Mutating a nanobody against MafB

The target is the bacterial protein MafB, possibly a single domain of it: MPEKTVVNQPVGLGSTGRTIPNNLNEKLAMEQALSNPAVGRSLDIPMTDSRWPASDGWVKMSQNINGIEIHYLRNTNTGAVDDFKFK

The starting binder is a 122-residue nanobody: QVQLQESGGGLVQAGGSLRLSCAVSGSVSSLAQFGWYRQAPGKQREFVASIERGGTPYYRDSVKGRFTISRDNAKNTVYLQMNSLKPEDTAVYYCNAGSFSLDDGIIRTTYWGQGTQVTVSS

Predicted complex (target, then binder):
């Protein structure tokens, strides 16, 4: 059976974890980020969420596509990705 | 709507080689990453190797230099060439694949095959 993970909005000051695109430009940008996550830039921000430990290889990533800022997580040991969201 | 079928497992002497295949069928255009995991009796399933859409491979440290993951897009098949096999490589090997969809937020879906047994005798 396939496993599914829905990316929820984060809870915190000044942050939204929006996962639903507002328009076609955002949809295309997210599709591009999902298709090629390795080309993003890593952010020098520590991982503090135990779901994605830094000790397992998880790092915070960013891509800006046509002015659309997208953040996500990438595991540098396995290439896995998770937690995509618009900023 | 994606199915994965492993083949190529078997019994092999230490130092030998096997090539595992993972045939992928269904809605394959949305798949971004393929991987191989393994599970020995009484142990948790562990990462072995993966290959991302652009072809970049990743390996568990204990298999680096011995195993090679590759992908044939024309055949929708992912391979794991396993050389210099050791008894500790004995396990059921599972192929997996992942996709994302934007239907209702971002949904990550992981697909698994049924597994193929690899047994390495000393």
């Amino acid at each position: 059976m396939p496993e599914k993970t829905v990316v929820n909005q984060p809870v915190g000051l000044g942050s939204t974890g929006r996962t639903i695109p507002n328009n076609l430009n955002e949809k295309l940008a997210m599709e591009q980020a999902l298709s090629n996550p390795a080309v993003g830039r890593s952010l020098d921000i520590p991982m503090t969420d135990s779901r994605w430990p830094a000790s397992d290889g998880w790092v915070k990533m960013s891509q800006n596509i046509n002015g659309i800022e997208i953040h996500y997580l990438r595991n540098t040991n396995t290439g896995a990705v998770d937690d995509f969201k618009f900023k | 709507q994606v199915q994965l079928q492993e083949s190529g497992g078997g019994l092999v002497q230490a130092g030998g080689s096997l090539r595992l295949s993972c045939a992928v069928s269904g809605s394959v255009s949305s798949l971004a990453q393929f991987g191989w995991y393994r599970q020995a009796p009484g142990k948790q399933r562990e990462f072995v190797a993966s290959i991302e859409r652009g072809g970049t491979p990743y390996y568990r440290d204990s298999v680096k230099g011995r195993f090679t993951i590759s992908r044939d897009n024309a055949k929708n098949t992912v391979y794991l060439q396993m050389n210099s096999l050791k008894p500790e490589d004995t396990a059921v090997y599972y192929c997996n694949a992942g996709s994302f969809s934007l239907d209702d937020g971002i949904i990550r879906t992981t697909y698994w095959g049924q597994g193929t047994q690899v047994t390495v005798s000393s």

Numbering runs sequentially along each chain. At the start, the binder's CDR3 loop covers a largely hydrophobic target patch around Met30, Leu34, Val81 and Phe84, while CDR2 meets the target's Arg74 and Thr76 to Gly79. All structures and binding outcomes here are computed predictions, not measurements.

Every mutation is in the binder. Each variant is built on and compared with the current lead, initially the starting design, and its mutations are kept only if it takes over.

1. Is the binder predicted to fare worse with leucine in place of both Tyr58 and Tyr59, and threonine in place of Phe100? Tyr58 hydrogen-bonds to target Arg74 and lies along Thr76 to Gly79, Phe100 touches target Leu34, Val81 and Phe84, and Tyr59 has no steady contact. Result: Yes, predicted binding is far worse, with no reliable pose. Losing two aromatic contact residues is the likely cause.

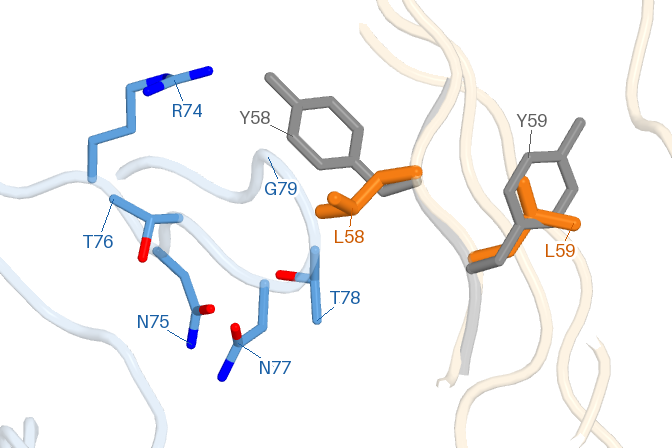
Leucines in place of Tyr58 and Tyr59, overlaid on the earlier pose near target Arg74 to Gly79, with old side chains gray, new ones orange and target residues blue. Dashes in these pictures mark polar contacts in a single prediction; some don't hold up in repeat predictions, and the text doesn't count them.

2. Does the computed hold change with glycine in place of Leu102, arginine in place of Ile106 and phenylalanine in place of Tyr111? Leu102 touches target Met30, Glu31 and Leu34, Ile106 touches target Thr19, Met30 and Phe84, and Tyr111 has no steady partner. Result: Yes, the modelled hold weakens and the pose is uncertain. Glycine and charged arginine probably cover this nonpolar patch poorly.

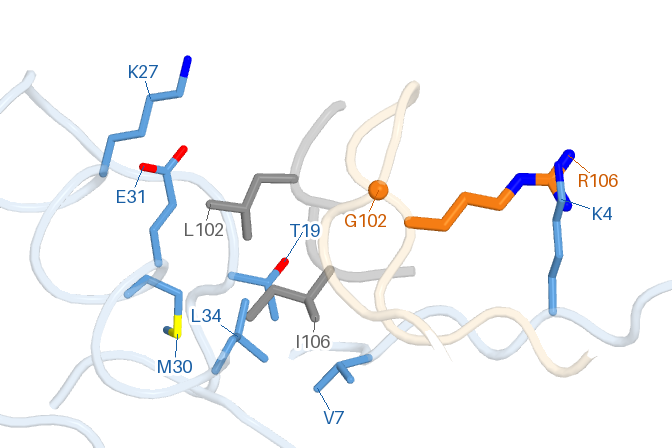
Arginine in place of Ile106 and glycine in place of Leu102, overlaid on the earlier pose near target Thr19, Met30, Glu31 and Leu34.

3. Is any benefit expected from leucine in place of Phe100, on the target's hydrophobic patch, and tryptophan in place of the noncontacting Tyr111? Result: None; the pair is a predicted liability, without a dependable pose. Leucine may not fill the space of an aromatic ring, though tryptophan could also contribute.

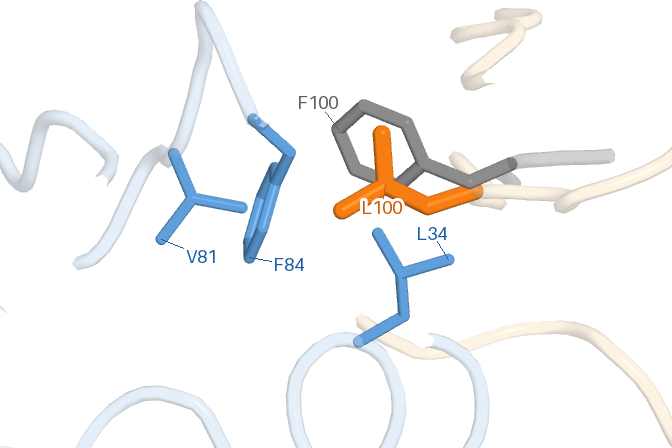
Leucine in place of Phe100, overlaid on the earlier pose near target Leu34, Val81 and Phe84.

4. Does a variant with phenylalanine in place of Tyr59 and glutamate in place of both Phe100 and Asp104 qualify as a modelled improvement? Only Phe100 steadily touches the target. Result: It does not; predicted binding falls and the pose is unresolved. A carboxylate probably sits badly among target Leu34, Val81 and Phe84.

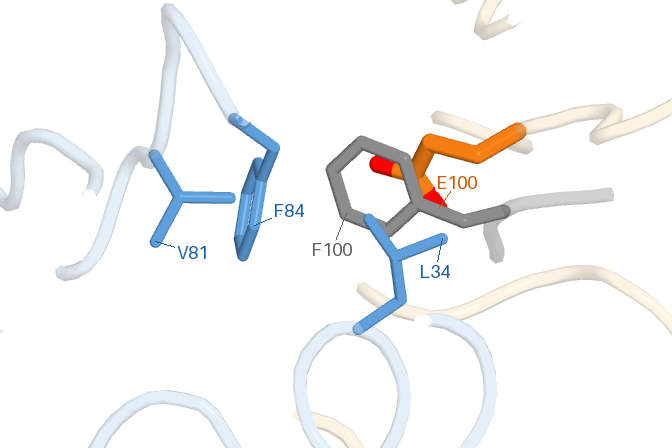
Glutamate in place of Phe100, near target Leu34, Val81 and Phe84.

5. Which is predicted to bind more tightly, the current lead or a variant with leucine in place of Tyr58, proline in place of Ile106 and asparagine in place of Tyr111? Tyr58 reaches target Arg74, Ile106 meets the hydrophobic patch, and Tyr111 lacks a partner. Result: The current lead, by a large predicted margin. The variant cannot be placed reliably, perhaps because both contact regions are disturbed and proline constrains CDR3.

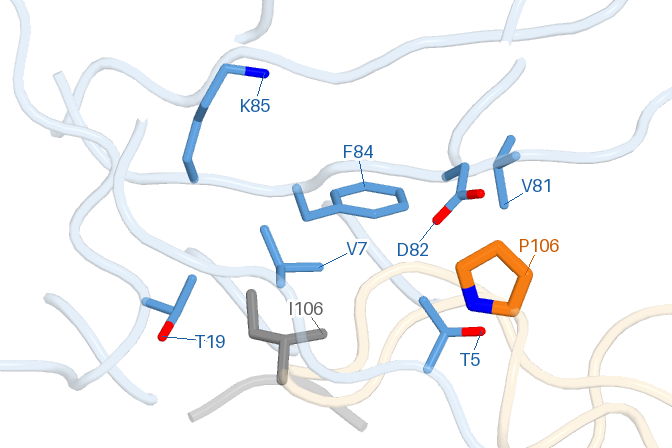
Proline in place of Ile106, overlaid on the earlier pose near target Thr19, Val81 and Phe84.

6. True or false: valine in place of Tyr58, alanine in place of Gly105 and proline in place of Tyr111 are expected to favor binding? Tyr58 lies along target Thr76 to Gly79, Gly105 grazes target Thr19 and Ile20, and Tyr111 has no lasting contact. Result: False; they are predicted to disfavor it, leaving no clear pose. Valine lacks tyrosine's reach and hydroxyl, and the other mutations may strain the backbone.

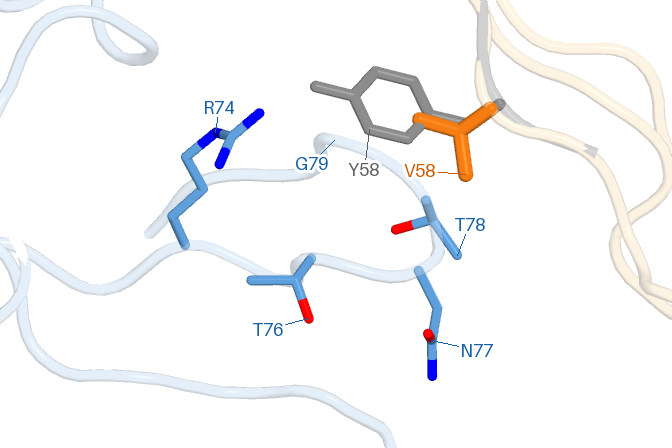
Valine in place of Tyr58, overlaid on the earlier pose near target Arg74 and Thr76 to Gly79.

7. Is modelled binding worse with aspartate in place of Glu52, glutamate in place of Asp104 and lysine in place of Arg108? Glu52 and Arg108 form salt bridges with target Arg74 and Asp82 respectively; Asp104 has no steady contact. Result: No, predicted binding is better, and this becomes the current lead. The pose shifts, and Lys108 hydrogen-bonds to the target's Val81 backbone. Both salt bridges disappear, as does binder Arg53's hydrogen bond to target Ser35, so the contacts do not explain the gain.

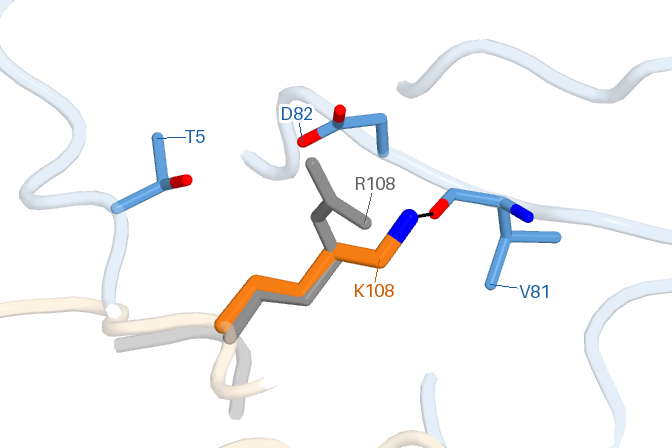
Lysine in place of Arg108, near target Thr5, Val81 and Asp82.

8. Is the binder expected to hold on differently with proline in place of Leu102, leucine in place of Gly105 and lysine in place of the noncontacting Tyr111? Leu102 rests on the target's Met30 to Leu34 helix, and Gly105 brushes target Thr19 and Ile20. Result: Yes, the computed hold is far weaker, with no trustworthy pose. Adding proline and removing glycine may distort CDR3.

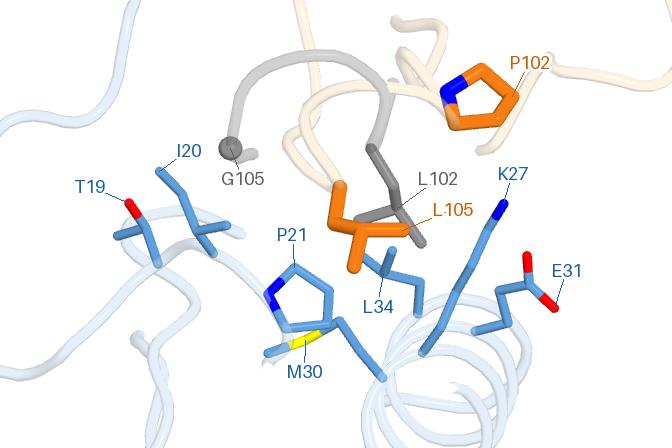
Leucine in place of Gly105 and proline in place of Leu102, overlaid on the earlier pose near target Thr19, Ile20, Met30 and Leu34.

9. Is there any computed gain from glutamate in place of Ser50 and valine in place of Thr110? Ser50 hydrogen-bonds to the target's Thr78 backbone; Thr110 has no steady partner. Result: No, they are a large predicted liability, and the pose is uncertain. Glutamate may be too bulky here, and it cannot donate a hydrogen bond as serine can.

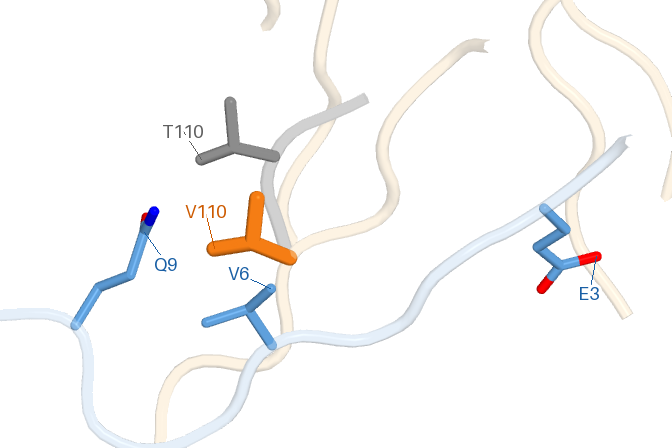
Valine in place of Thr110, near target Glu3, Val6 and Gln9.

10. If only predicted improvements count, do valine in place of Tyr58, glycine in place of Phe100 and methionine in place of Lys108 qualify? The old residues meet the target's Arg74, hydrophobic patch and Val81 backbone respectively. Result: They do not; predicted binding drops sharply, with no reliable pose. Removing two rings and a hydrogen-bond donor probably strips away too much interface.

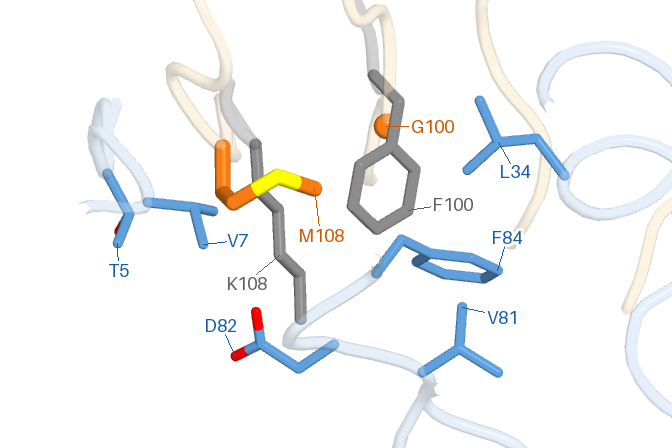
Methionine in place of Lys108 and glycine in place of Phe100, overlaid on the earlier pose near target Leu34, Val81, Asp82 and Phe84.

11. Which has the higher computed affinity, the current lead or a variant with isoleucine in place of Ala32, alanine in place of Gly98 and serine in place of Ile106? Only Ile106 has steady contacts, with target Thr19, Met30 and Phe84. Result: The variant has the higher predicted affinity, and it becomes the current lead. In a shifted pose, Ile32 meets target Leu34, while Ser106 touches target Thr19 and hydrogen-bonds to the Phe84 backbone. Binder Gly54, Thr56 and Tyr58 gain contacts with target Ser35, Ala38 and Thr76 respectively. The broader fit may explain the gain, but no single mutation can be credited.

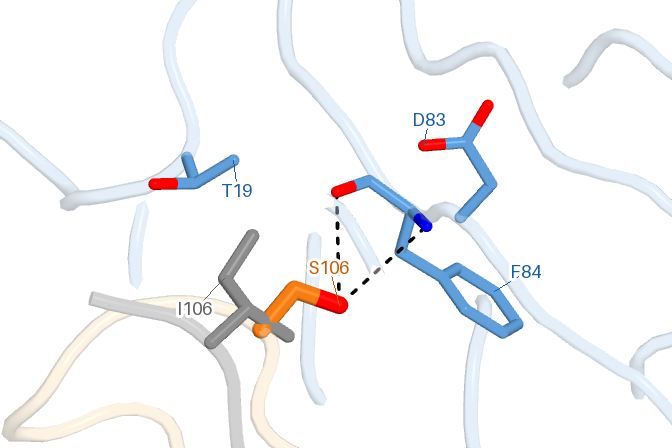
Serine in place of Ile106, near target Thr19, Asp83 and Phe84, with the old binder overlaid on the new pose.

12. True or false: lysine in place of Ile32, threonine in place of Gln33 and isoleucine in place of Ser106 help predicted binding? Ile32 touches target Leu34, while the target backbone hydrogen-bonds to Gln33 through Thr78 and Gly79, and to Ser106 through Phe84. Result: False; modelled binding declines. The pose moves, Ile106 regains its packing and binder Lys108 forms a salt bridge with target Asp82. However, Lys32 and Thr33 only graze the target, and CDR2 loses contacts with target Ser35 and Ala38, which probably outweighs the gains.

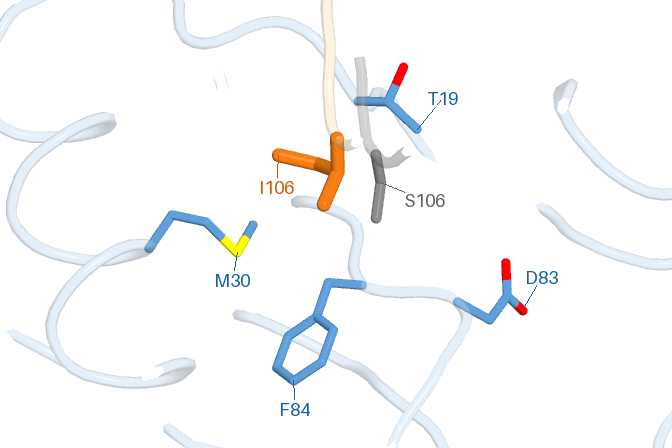
Isoleucine in place of Ser106, near target Thr19, Met30 and Phe84.

13. Is the binder predicted to be worse with isoleucine in place of Gln33, methionine in place of Tyr59 and phenylalanine in place of the noncontacting Tyr111? Gln33 bonds to target Thr78 and Gly79; Tyr59 skims target Asn77. Result: Yes, it is expected to bind worse. Ile33 rests against target Gly79, but its side chain cannot hydrogen-bond, a plausible cost. Binder Gly54 and Thr56 also lose their contacts.

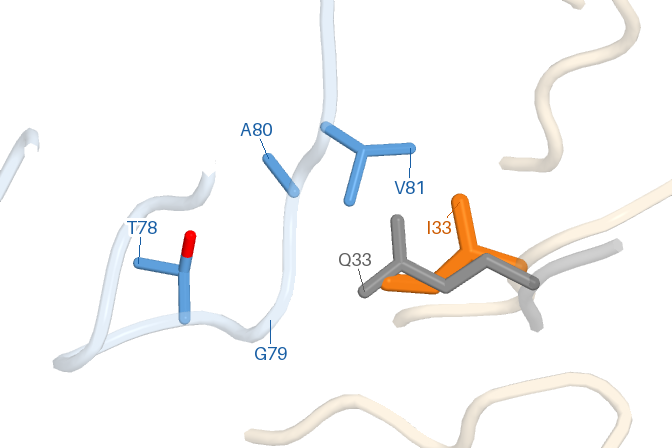
Isoleucine in place of Gln33, near target Thr78 to Val81.

14. Does the modelled hold differ with asparagine in place of both Arg53 and Ser106, and serine in place of Tyr59? Arg53 touches target Ser35, Ser106 meets target Thr19 and Phe84, and Tyr59 grazes target Asn77. Result: Yes, the predicted hold loosens. Asn106 still bonds to target Phe84, and binder Thr110 gains a backbone bond with target Thr5. Reduced packing at target Thr19, Ser35, Ala38 and Thr76 may matter more.

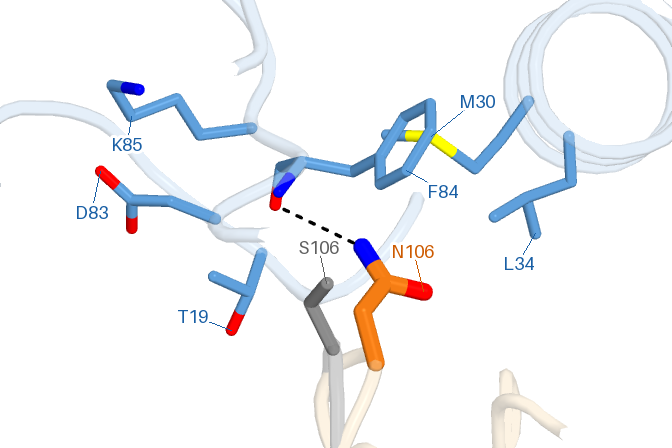
Asparagine in place of Ser106, near target Thr19, Met30 and Phe84.

15. Does any predicted benefit come from histidine in place of Arg53, which touches target Ser35, and arginine in place of Gly105, which brushes target Thr19? Result: None; they are a computed liability. His53 keeps its contact, and Arg105 finds no steady partner. The shifted pose brings binder Gln33 against target Ala80 but removes the contacts of binder Ile32, Gly54 and Thr56, possibly explaining the decline.

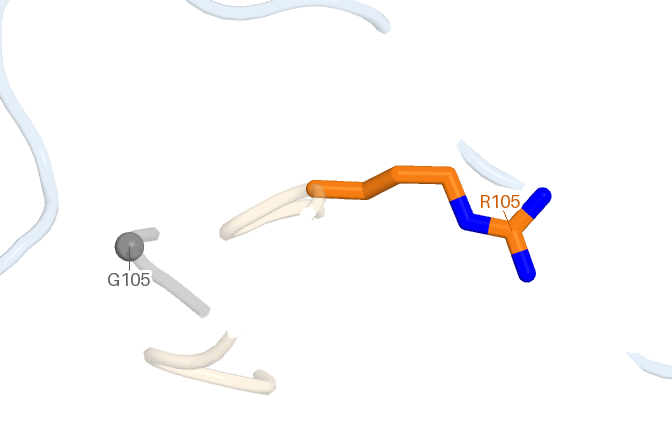
Arginine in place of Gly105, with the old binder overlaid on the new pose and no target residue close enough to draw.

16. Do valine in place of Ile107 and aspartate in place of Thr109 qualify as a computed improvement? Neither old residue steadily touches the target. Result: They do; predicted binding rises greatly, making this the current lead. The pose shifts, Val107 touches target Gln9 and bonds through its backbone to target Gly12 and Asp82, and Asp109 grazes target Val11. The backbones of binder Asp103, Glu104 and Gly105 gain hydrogen bonds to target Thr19, Ser15 and Asp83 respectively, although binder Phe100 and Leu102 lose some packing. Together, the mutations probably let CDR3 settle against the target's loops.

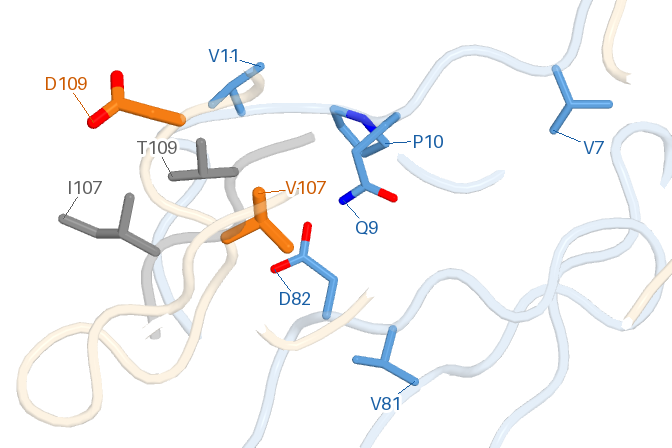
Valine in place of Ile107 and aspartate in place of Thr109, near target Gln9, Val11 and Asp82.

17. Which is expected to bind more tightly, the current lead or a variant with alanine in place of Gly54 and asparagine in place of Ser106? The old residues hydrogen-bond to the target backbone at Ser35 and Gly14 respectively. Result: The current lead, by a wide modelled margin. Ala54 instead touches target Asn36, Asn106 bonds to target Phe84, and CDR2 loses packing at target Pro37, Ala38 and Thr76. The larger side chains may force this change of pose.

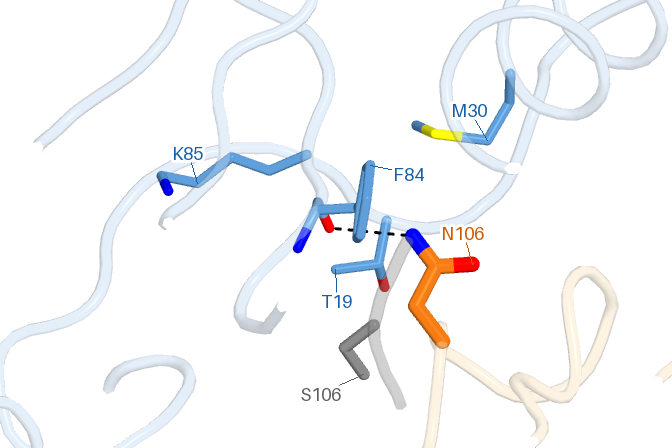
Asparagine in place of Ser106, near target Thr19, Met30 and Phe84, with the old binder overlaid on the new pose.

18. True or false: glutamate in place of Asp52, glycine in place of Ser106 and valine in place of Thr110 favor modelled binding? The old residues touch target Pro37, Gly14 and Gln9 respectively. Result: False; predicted binding weakens. As the pose shifts, Glu52 gains a bond to the target's Ala38 backbone, but Gly106 and Val110 make only glancing contact. Binder Gln33 loses its bond to target Thr78, and binder Tyr58 leaves target Thr76 and Asn77, which may add to the cost.

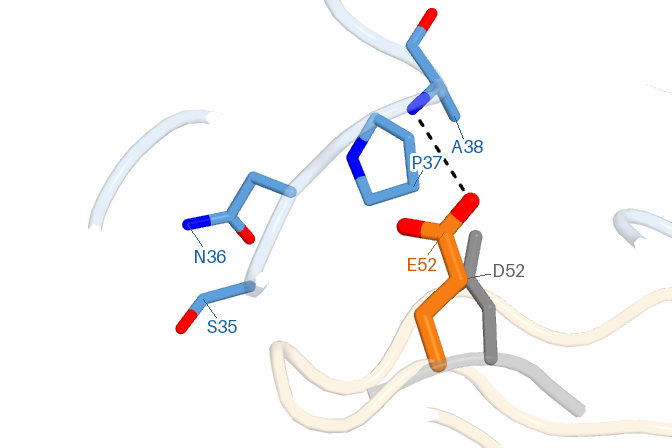
Glutamate in place of Asp52, near target Ser35 to Ala38.

19. Is there an expected benefit from arginine in place of Leu102, which touches target Leu34, and tryptophan in place of Lys108, which skims target Val11 and Gly12? Result: None; they are a large predicted liability, with no dependable pose. Arginine probably suits the nonpolar contact poorly, and tryptophan may crowd the target loop.

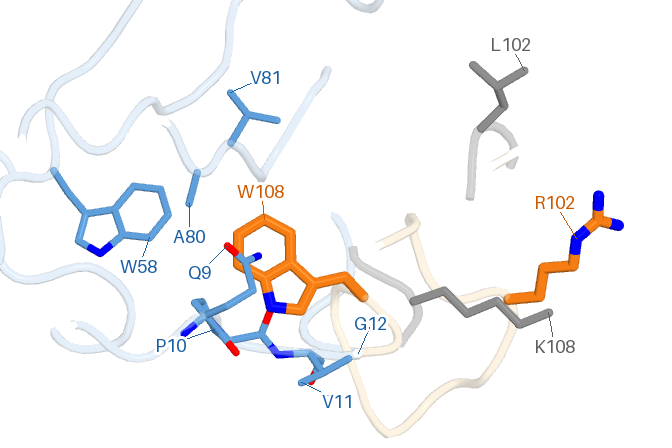
Tryptophan in place of Lys108 and arginine in place of Leu102, overlaid on the earlier pose with target Gln9 to Gly12, Ala80 and Val81.

The best design overall is variant 16, predicted to bind far better than the start. It carries Ile32, Asp52, Ala98, Glu104, Ser106, Val107, Lys108 and Asp109, accumulated from variants 7, 11 and 16.

Its sequence is: QVQLQESGGGLVQAGGSLRLSCAVSGSVSSLIQFGWYRQAPGKQREFVASIDRGGTPYYRDSVKGRFTISRDNAKNTVYLQMNSLKPEDTAVYYCNAASFSLDEGSVKDTYWGQGTQVTVSS

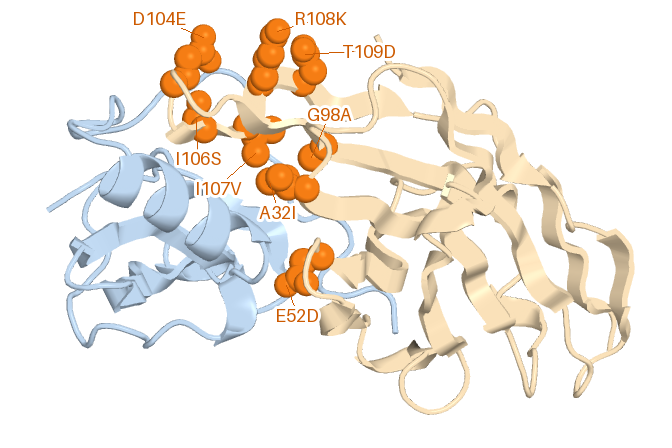
The final complex, with the target pale blue, the binder pale orange and side chains that differ from the start as orange spheres.

What does this target want from a binder? The predictions favor aromatic residues at two binder positions: Tyr58 against target Arg74 and Thr76 to Gly79, and Phe100 against target Leu34 and Phe84, with the binder's nonpolar Leu102 alongside. They also favor hydrogen bonds to the target backbone, made by binder Gln33 and the small Ser50, Gly54 and Ser106. The preferred CDR3, carrying Val107 and Asp109 together, bonds through its own backbone to the target's Gly12 to Thr19 and Asp82 to Phe84 stretches. The starting salt bridges appear dispensable.

The predictions argue against shrinking the binder's Tyr58 or Phe100, putting charge at its positions 50, 100 or 102, adding proline to CDR3, or enlarging Gly54, Gly105 or Ser106. Because every variant combines mutations, each of these single-position preferences remains an inference.